# A helical minibinder against an organic solvent tolerance-like domain

A phenylalanine stood out from the β-strands of this binding site, offering an aromatic ring for a binder's side chains to gather around. The target was an organic solvent tolerance-like N-terminal domain-containing protein from Spirochaetia, possibly just one domain of it.

Target sequence: MKKFTFLLTMLVLSALPLFCEDISFSGGYTRMNMQEGKEVITLGNKALVTVGSLTLKADSIELSGDNFKYVNCTGSVSVEDPERGFSLVSKNLYYDRTKKLIIVNSWVELQDTTNEVSASGAWLEFDMENGTIRMQIHVRLFNNTDDGPMVCKAETVEFDRSGQTLRLLGDATIEWKEDTYQAQVISVDLETKEIKMDGSIRGTVHG

Starting binder, 78 residues: NEEERLKAAARKKEKEIFRKQRLALLKIVRAEEGREKLAEKYKNLFLQFFELVASKKSFAQKLKEYAEIESEVDEILQ

Computed backbone of the complex, before any changes:
């Protein structure tokens, strides 16, 4: 019974694999510090890093942390993930491989090919695990609907890709099908096209 | 009538430019050289297009200006 219990425990432990995707990299040059506990890889001169379906390119990329979980991109940053259906460009980018979290603290342009969304702003958080995007600072967003483009402005935009909801916060405006909507907060269900507004509500609707 | 036809033409052009801009961003992402300059050009075209779509200009005027934006996007795609 002890051998069977030990074997079952080992099978359970082996069935909970460590959840880091393989990482590969290349660049024009590489600098490595492999000091134990301080491992860092610096890639320069058009660096490229691939993690599963995610491809990151920049002038320089630094890999650090346990199992190189932190990816820090600087200069002419671009990202493509065809399986998740997005691409972006920016001036800098931080990626945490264990959280699957992208953070951009600079101008950023995002294309979501799956949902036909294009957006720009000066801050981005993309939780790729949960499919949620938060963009901030003078956000401009298109959603290309069957009924024409939905054109959105806000100080903050929260996009839930799995829930198909769009939330606009801070002097929010939507222009869609020649109608206009303005409020402090606007929520849109992208599947039903229901729009909810709160705070200083104004609008123009065409017959 | 003419207004309905201009509106339909503008919507068709908007869809074309939106598709081309998505392809242009993919080309920029995949570029090995000139990416920063292309990305800045793309950003400027995105902002021009966004403001034009959101504007209250007539559909006739929008069509004229869409043609200029499309030409610039086509340069990226070449």
């Amino acid at each position: 019974m002890k051998k069977f219990t030990f074997l079952l425990t080992m099978l359970v432990l082996s069935a909970l694999p460590l959840f880091c995707e393989d990482i590969s990299f290349s660049g024009g040059y590489t600098r490595m510090n492999m000091q134990e506990g301080k491992e860092v890889i610096t890639l320069g001169n058009k660096a490229l890093v691939t993690v599963g379906s995610l491809t990151l390119k920049a002038d320089s990329i630094e890999l650090s942390g346990d199992n190189f979980k932190y990816v820090n991109c600087t200069g002419s940053v671009s990202v493509e993930d065809p399986e998740r259906g997005f691409s972006l460009v920016s001036k800098n980018l931080y990626y945490d491989r264990t959280k699957k979290l992208i953070i951009v603290n600079s101008w950023v342009e995002l294309q979501d090919t799956t949902n036909e969304v294009s957006a720009s702003g000066a801050w981005l958080e993309f939780d790729m695990e949960n499919g949620t995007i938060r963009m901030q600072i003078h956000v401009r967003l298109f959603n290309n609907t069957d009924d024409g483009p939905m054109v959105c402005k806000a100080e903050t935009v929260e996009f839930d890709r799995s829930g198909q909801t769009l939330r606009l916060l801070g002097d929010a405006t939507i222009e869609w099908k020649e109608d206009t909507y303005q409020a402090q907060v606007i929520s849109v269900d992208l599947e039903t096209k229901e729009i909810k507004m709160d705070g200083s509500i104004r609008g123009t609707v065409h017959g | 009538n003419e207004e309905e036809r201009l509106k339909a033409a503008a919507r068709k052009k908007e869809k074309e430019i939106f598709r081309k801009q998505r392809l242009a961003l993919l080309k920029i992402v995949r570029a090995e050289e000139g990416r920063e300059k292309l990305a800045e050009k793309y950003k400027n075209l995105f902002l021009q297009f966004f403001e034009l779509v959101a504007s209250k200009k007539s559909f006739a005027q929008k069509l004229k200006e869409y043609a200029e934006i499309e030409s610039e996007v086509d340069e990226i795609l070449q």

All structures and effects described here came from computation, not experiment.

That phenylalanine, target F142, was approached by binder F18 from helix 1 and by F46, F49, F50 and V53 from helix 2. A script chose the mutations, and each trial was made on and compared with the template, meaning the best design up to that point.

## Helix 1 and the target's T113 loop

Trial 1 made R22Q, and the prediction suggested much poorer binding. In the template, R22 on helix 1 packed against target T113 and E116. Glutamine is shorter and uncharged, but the variant could not be placed reliably on the target, so the cause remained unclear.

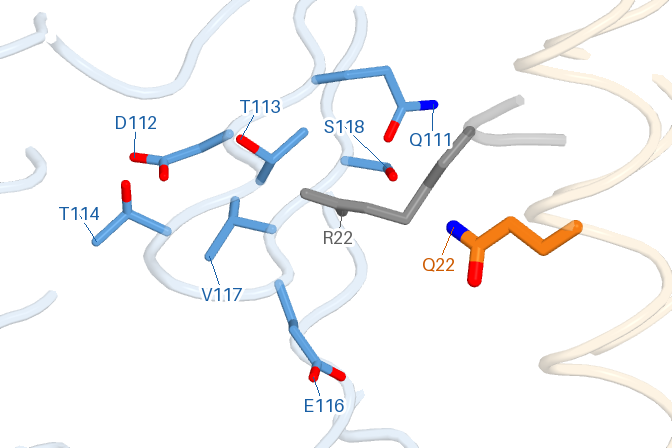
R22Q overlaid on the template's pose near target Q111, T113 and E116, with the old side chain gray, the new one orange and target residues blue. Only one of the repeated predictions is pictured each time, with dashes for its possible hydrogen bonds; some don't hold up in repeat predictions, and the text doesn't count them.

In trial 2, the computed effect of R22Q/E36K/K43E/V53L was strongly unfavorable. On helix 2, E36 had hydrogen-bonded to target S76 while lying near the like-charged D59, K43 had rested on target W107, and V53 on target F142, P149 and V151. No dependable pose emerged, and since R22Q alone had also done badly, the other mutations could not be judged.

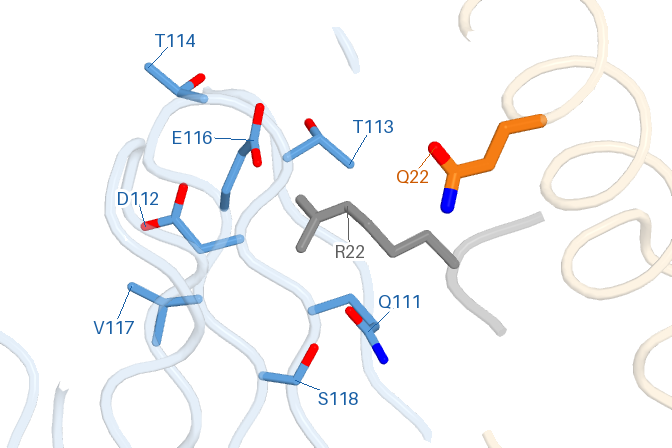
R22Q from this variant, overlaid on the template's pose beside target Q111, T113 and E116.

## The E178 loop and the end of helix 2

With K7R, in trial 3, the binder was expected to bind more avidly than the template. K7 on helix 1 had formed a salt bridge with target E178. Arginine kept that bridge and also packed against the glutamate, probably helped by its longer reach and broad guanidinium group. Elsewhere, binder A39 gained contact with target V89, while V53 lost target P149. The variant became the template.

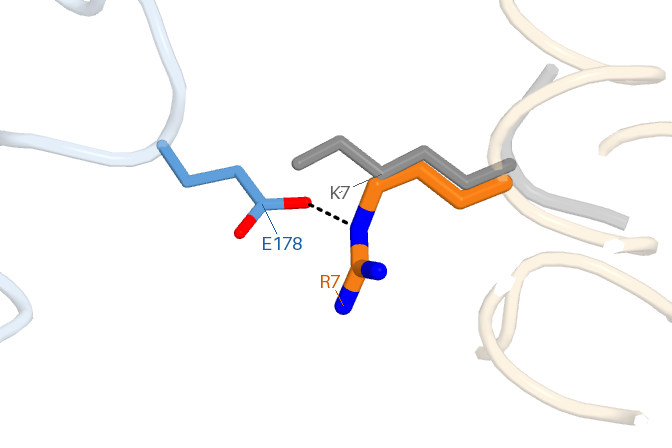
K7R beside target E178.

Trial 4 introduced S55Y, which was predicted to make binding far weaker. S55, in the loop after helix 2, had no steady contact with the target, and the variant's placement was uncertain. Contacts therefore gave no explanation, though a bulky ring may have disturbed the binder's own turn.

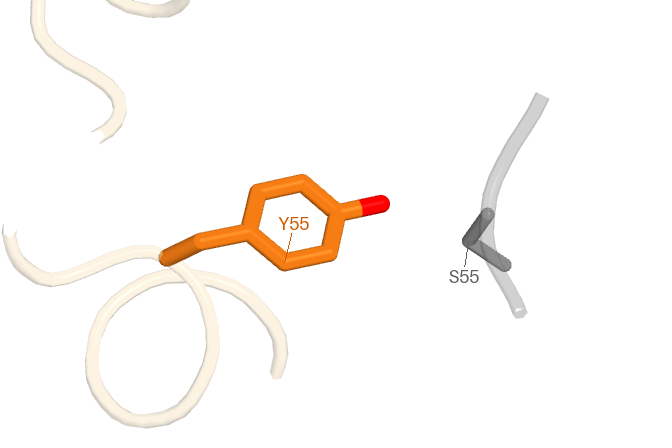
S55Y overlaid on the template's pose, with no target residue near enough to draw.

## The patch around F142

F50H, in trial 5, sharply reduced modelled engagement of the target. F50 on helix 2 had spread across target R140, L141, F142, V151, C152 and K153, whereas histidine touched only F142. A polar ring was probably a poor match for a surface formed by hydrophobic side chains and the aliphatic stems of basic ones.

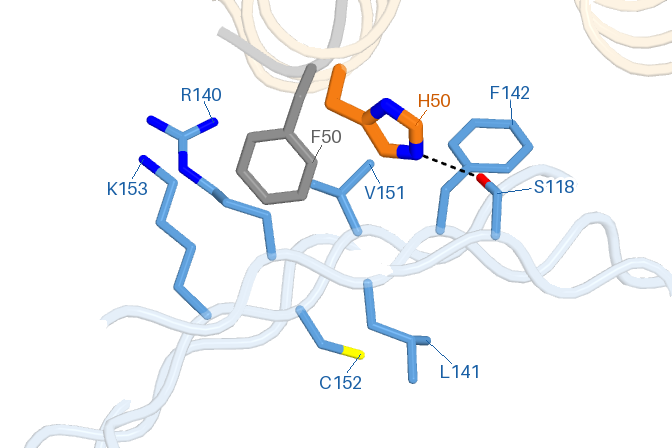
F50H among target R140, F142, V151 and K153.

The V53R variant of trial 6 was predicted to lose a great deal of affinity. Valine had nestled against target F142 and V151, and with arginine no convincing complex was found. A long, charged side chain likely fitted badly in this snug, nonpolar spot.

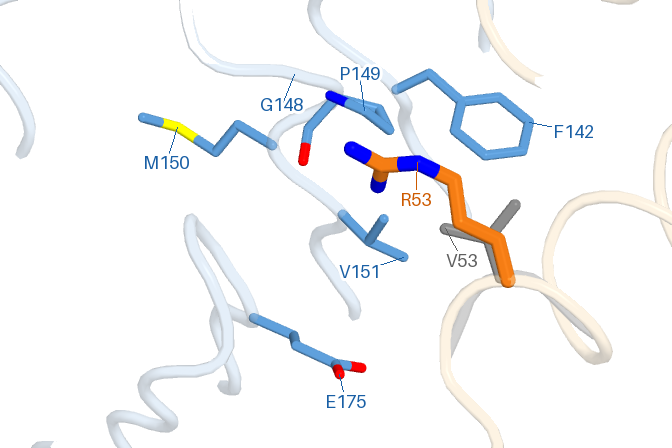
V53R overlaid on the template's pose near target F142, P149 and V151.

## The rim near K177

Modelling R11N in trial 7 pointed to much poorer binding. R11 on helix 1 had only grazed target D147, G148, K177 and E178, and asparagine held no steady contact, although binder F18 picked up target S118. The lost contacts seemed too faint to explain so large a drop, but a long cationic side chain may have suited the nearby acidic residues.

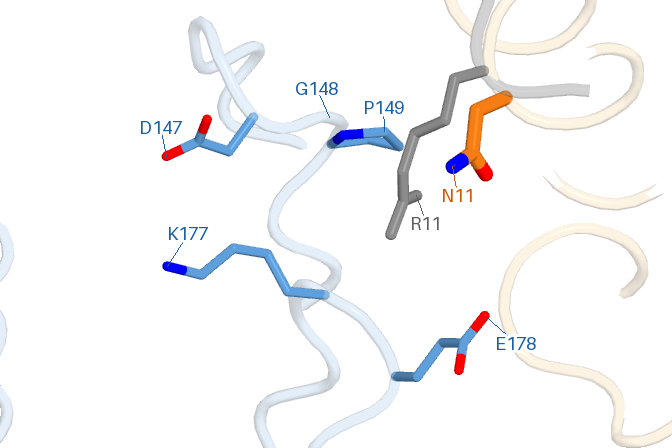
R11N near target D147, G148, K177 and E178.

## Across the strands, from F142 to S78

For Y42F, in trial 8, the predicted effect was highly unfavorable. Y42 on helix 2 had packed on target E109 and hydrogen-bonded to Q111. The variant had no trustworthy pose, but because phenylalanine lacks only the hydroxyl, that hydrogen bond was the likely loss.

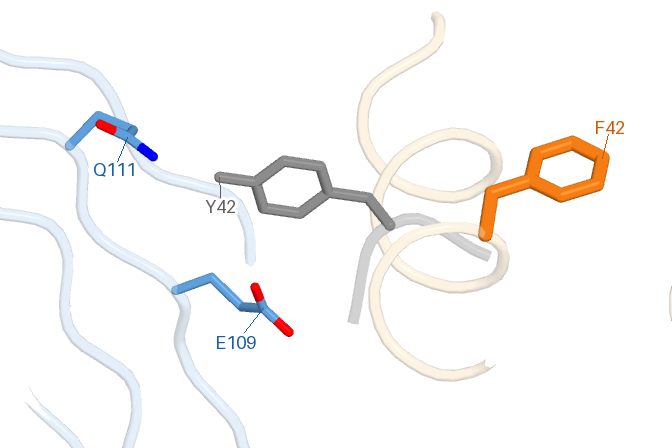
Y42F overlaid on the template's pose beside target E109 and Q111.

The binder carrying L25E, in trial 9, was expected to bind far less avidly than the template. L25 on helix 1 had lain against target V89 and Q111, and the variant did not settle into a reliable pose. Covering a valine with a carboxylate, close to target E109, would plausibly incur both desolvation and repulsion.

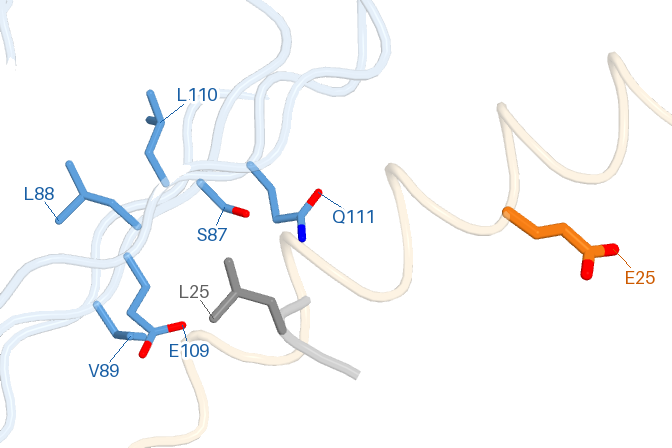
L25E overlaid on the template's pose near target V89, E109 and Q111.

By the prediction for trial 10, F49M would make binding much weaker. F49 on helix 2 had packed against target F142, and the variant's position was left uncertain. Methionine is also hydrophobic, so the rigid aromatic shape may have been what mattered.

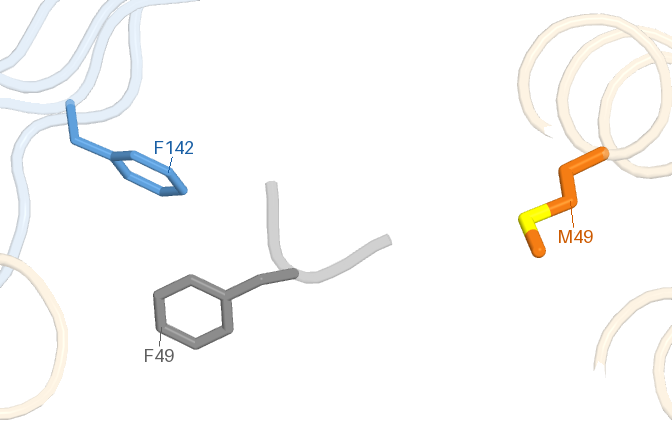
F49M overlaid on the template's pose next to target F142.

Trial 11 tested V29Y, and computed engagement fell far below the template's. V29 on helix 1 had packed on target S78 and E80, with a backbone hydrogen bond to S78. No secure pose was obtained with tyrosine, whose bulk may have prevented such a close approach.

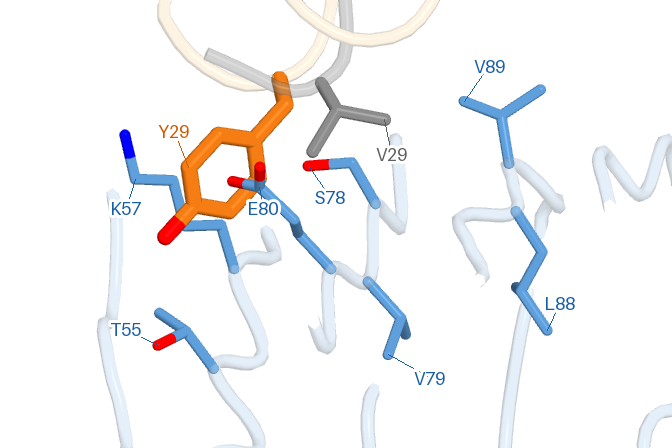
V29Y near target S78, V79 and E80.

The R22P variant of trial 12 was expected to lose much of its affinity. In this template R22 packed on target Q111, and the variant could not be positioned with confidence. Proline lacks the amide hydrogen needed within a helix, so it may have distorted helix 1 as well as removing that contact.

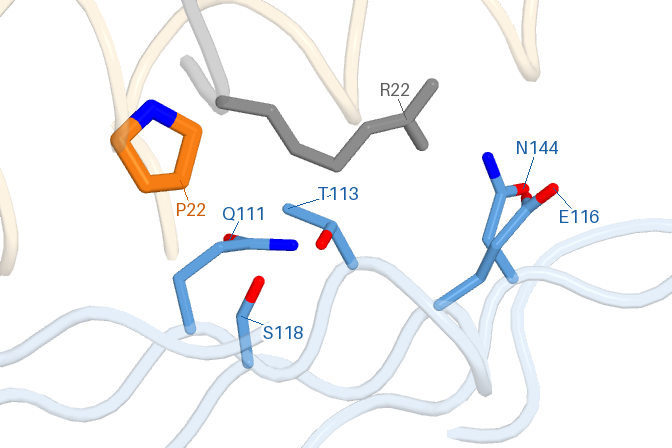
R22P overlaid near target Q111, T113 and E116.

## Helix 3 at E178

Evaluation of F59Y in trial 13 suggested better binding. F59 on helix 3 had merely packed against target E178, whereas tyrosine hydrogen-bonded to it, presumably through the added hydroxyl, a natural partner for a carboxylate. Binder R22 gained contact with target T113, and R30 a backbone hydrogen bond to target K57. Binder R35 no longer crowded the like-charged K57, though E36 lost its hydrogen bond to target S76 and V53 its contact with V151. F59Y was carried forward with K7R.

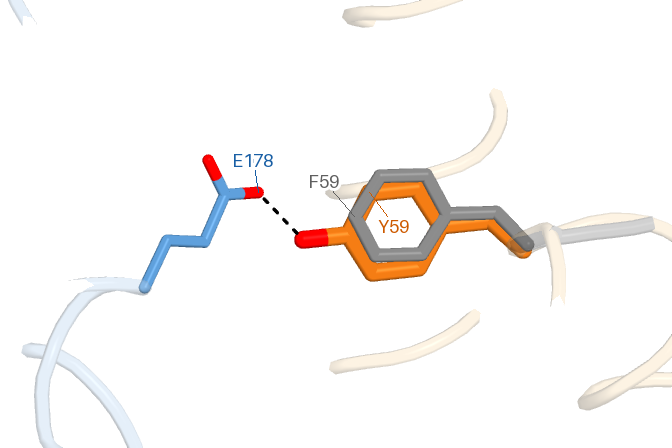
F59Y beside target E178.

## Helix 2 beside K153

In trial 14, the combined effect of R22Q/F50V/E51D/A67E was predicted to be favorable. Q22 kept contact with target Q111 but gave up T113. V50 covered less than phenylalanine had, yet held target F142 and V151 and, unlike the earlier histidine, stayed nonpolar. E51 had only brushed target R140, whereas D51 formed a salt bridge with target K153. Position 67 on helix 3 had no steady target contact before or after.

Binder R11 and V53 also gained packing on target P149, and V53 regained V151, while F46 lost target R140. No single mutation could be credited, but R22Q, so costly alone, was evidently tolerated in this setting. The whole set entered the template.

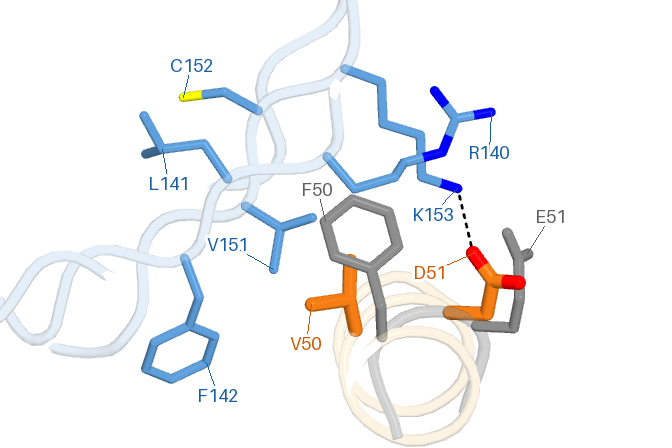
F50V/E51D near target R140, F142, V151 and K153.

## Helix 1 over V89 and Q111

With R11V/Q21K/L25T/R30K, in trial 15, the binder was predicted to bind far less avidly. R11 had by now packed on target P149 and bridged to E178, but valine scarcely reached P149 and lost the bridge. T25 kept target Q111 and lost V89. K30 retained the salt bridge to target E80 without the backbone hydrogen bond to K57, and binder Y42 lost its bond to Q111.

Position 21, which had hardly touched target Q111, now hydrogen-bonded to it, bridged to E109 and packed on S118. These gains apparently did not offset the losses, though the blame could not be divided.

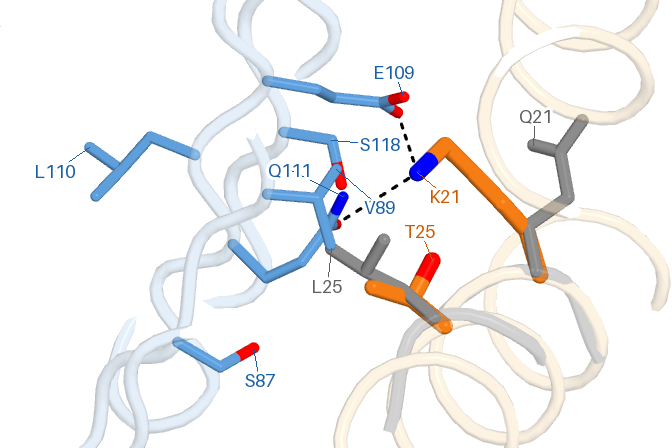
L25T/Q21K near target V89, E109, Q111 and S118.

L25Q, in trial 16, was computed to make binding much weaker. Leucine had covered target V89 and Q111, and the variant yielded no credible pose. Glutamine is neutral, so charge alone probably did not explain the earlier L25E result; the position appeared to prefer a nonpolar side chain.

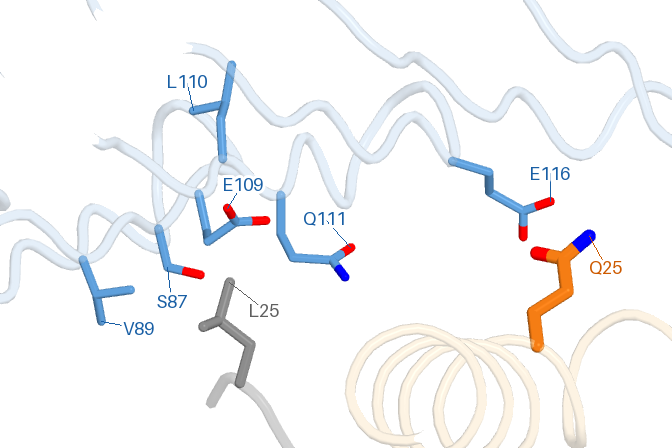
L25Q overlaid on the template's pose near target V89 and Q111.

R11K/F18P/L25Y/I28V, in trial 17, greatly reduced predicted engagement. K11 kept the bridge to target E178 but lost P149. P18 retained target F142 while losing E116 and N144, and V28 lost isoleucine's faint touch on target V89. Y25 extended its packing to target S87, L88 and E109 and hydrogen-bonded to the backbones of V89 and E109. However, binder Q22, L26 and R30 lost contacts with target Q111, E80 and K57, respectively. Proline within helix 1 was a plausible culprit, but no mutation was isolated.

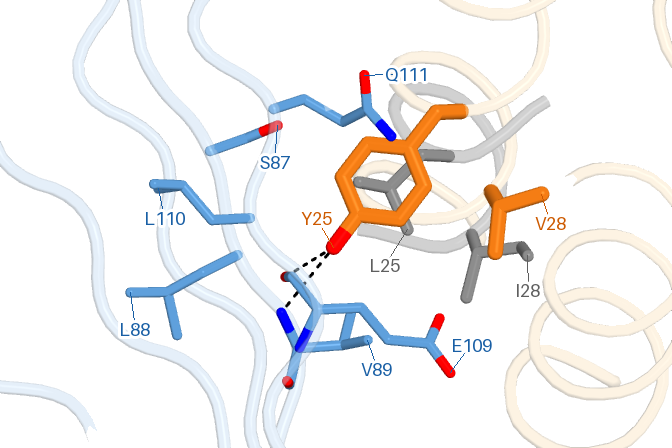
L25Y/I28V near target S87, V89, E109 and Q111.

## The edge at V151 and E175

The A54G variant of trial 18 was expected to keep roughly the template's affinity. A54 on helix 2 had packed on target V151 and E175, which glycine only skimmed. Binder V50 lost target F142, while E36 gained target S76. The methyl group seemed to contribute little, and the template stayed unchanged.

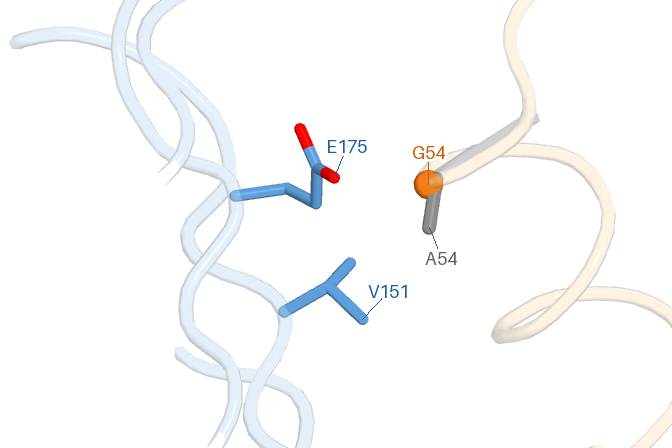
A54G beside target V151 and E175.

## What the target wanted

The best design came from trial 14 and carried K7R/R22Q/F50V/E51D/F59Y/A67E. It was predicted to bind far better than the starting binder, with a confidently modelled interface.

Final binder: NEEERLRAAARKKEKEIFRKQQLALLKIVRAEEGREKLAEKYKNLFLQFVDLVASKKSYAQKLKEYEEIESEVDEILQ

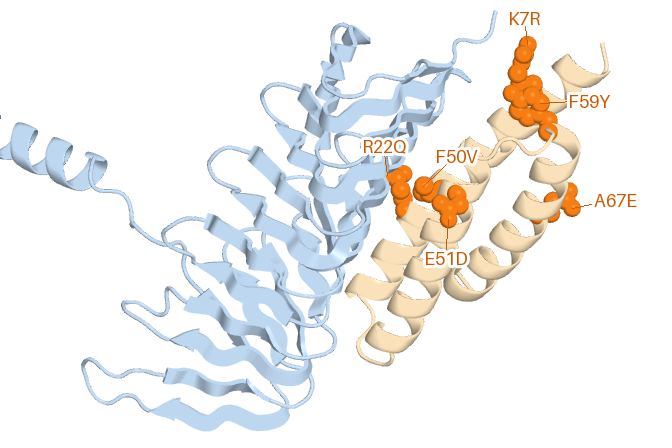
The final complex, with the target pale blue, the binder pale orange and side chains that differ from the start shown as orange spheres.

The predictions favored a nonpolar cluster around target F142 and V151, formed by binder F18, F46, F49, V50 and V53, with an aromatic ring at 49 and a compact side chain at 53. Across the strands, they favored leucine at 25 over target V89, a small residue at 29 against S78, and tyrosine at 42 to hydrogen-bond with Q111.

At the rim, they favored complementary polar groups: binder R7, R11 and Y59 at target E178, and, on less direct evidence, R30 at E80, D51 at K153 and K56 at E175. They argued against polar or charged side chains at 25, 50 and 53, bulky rings at 29 and 55, a short residue at 11, and proline within helix 1.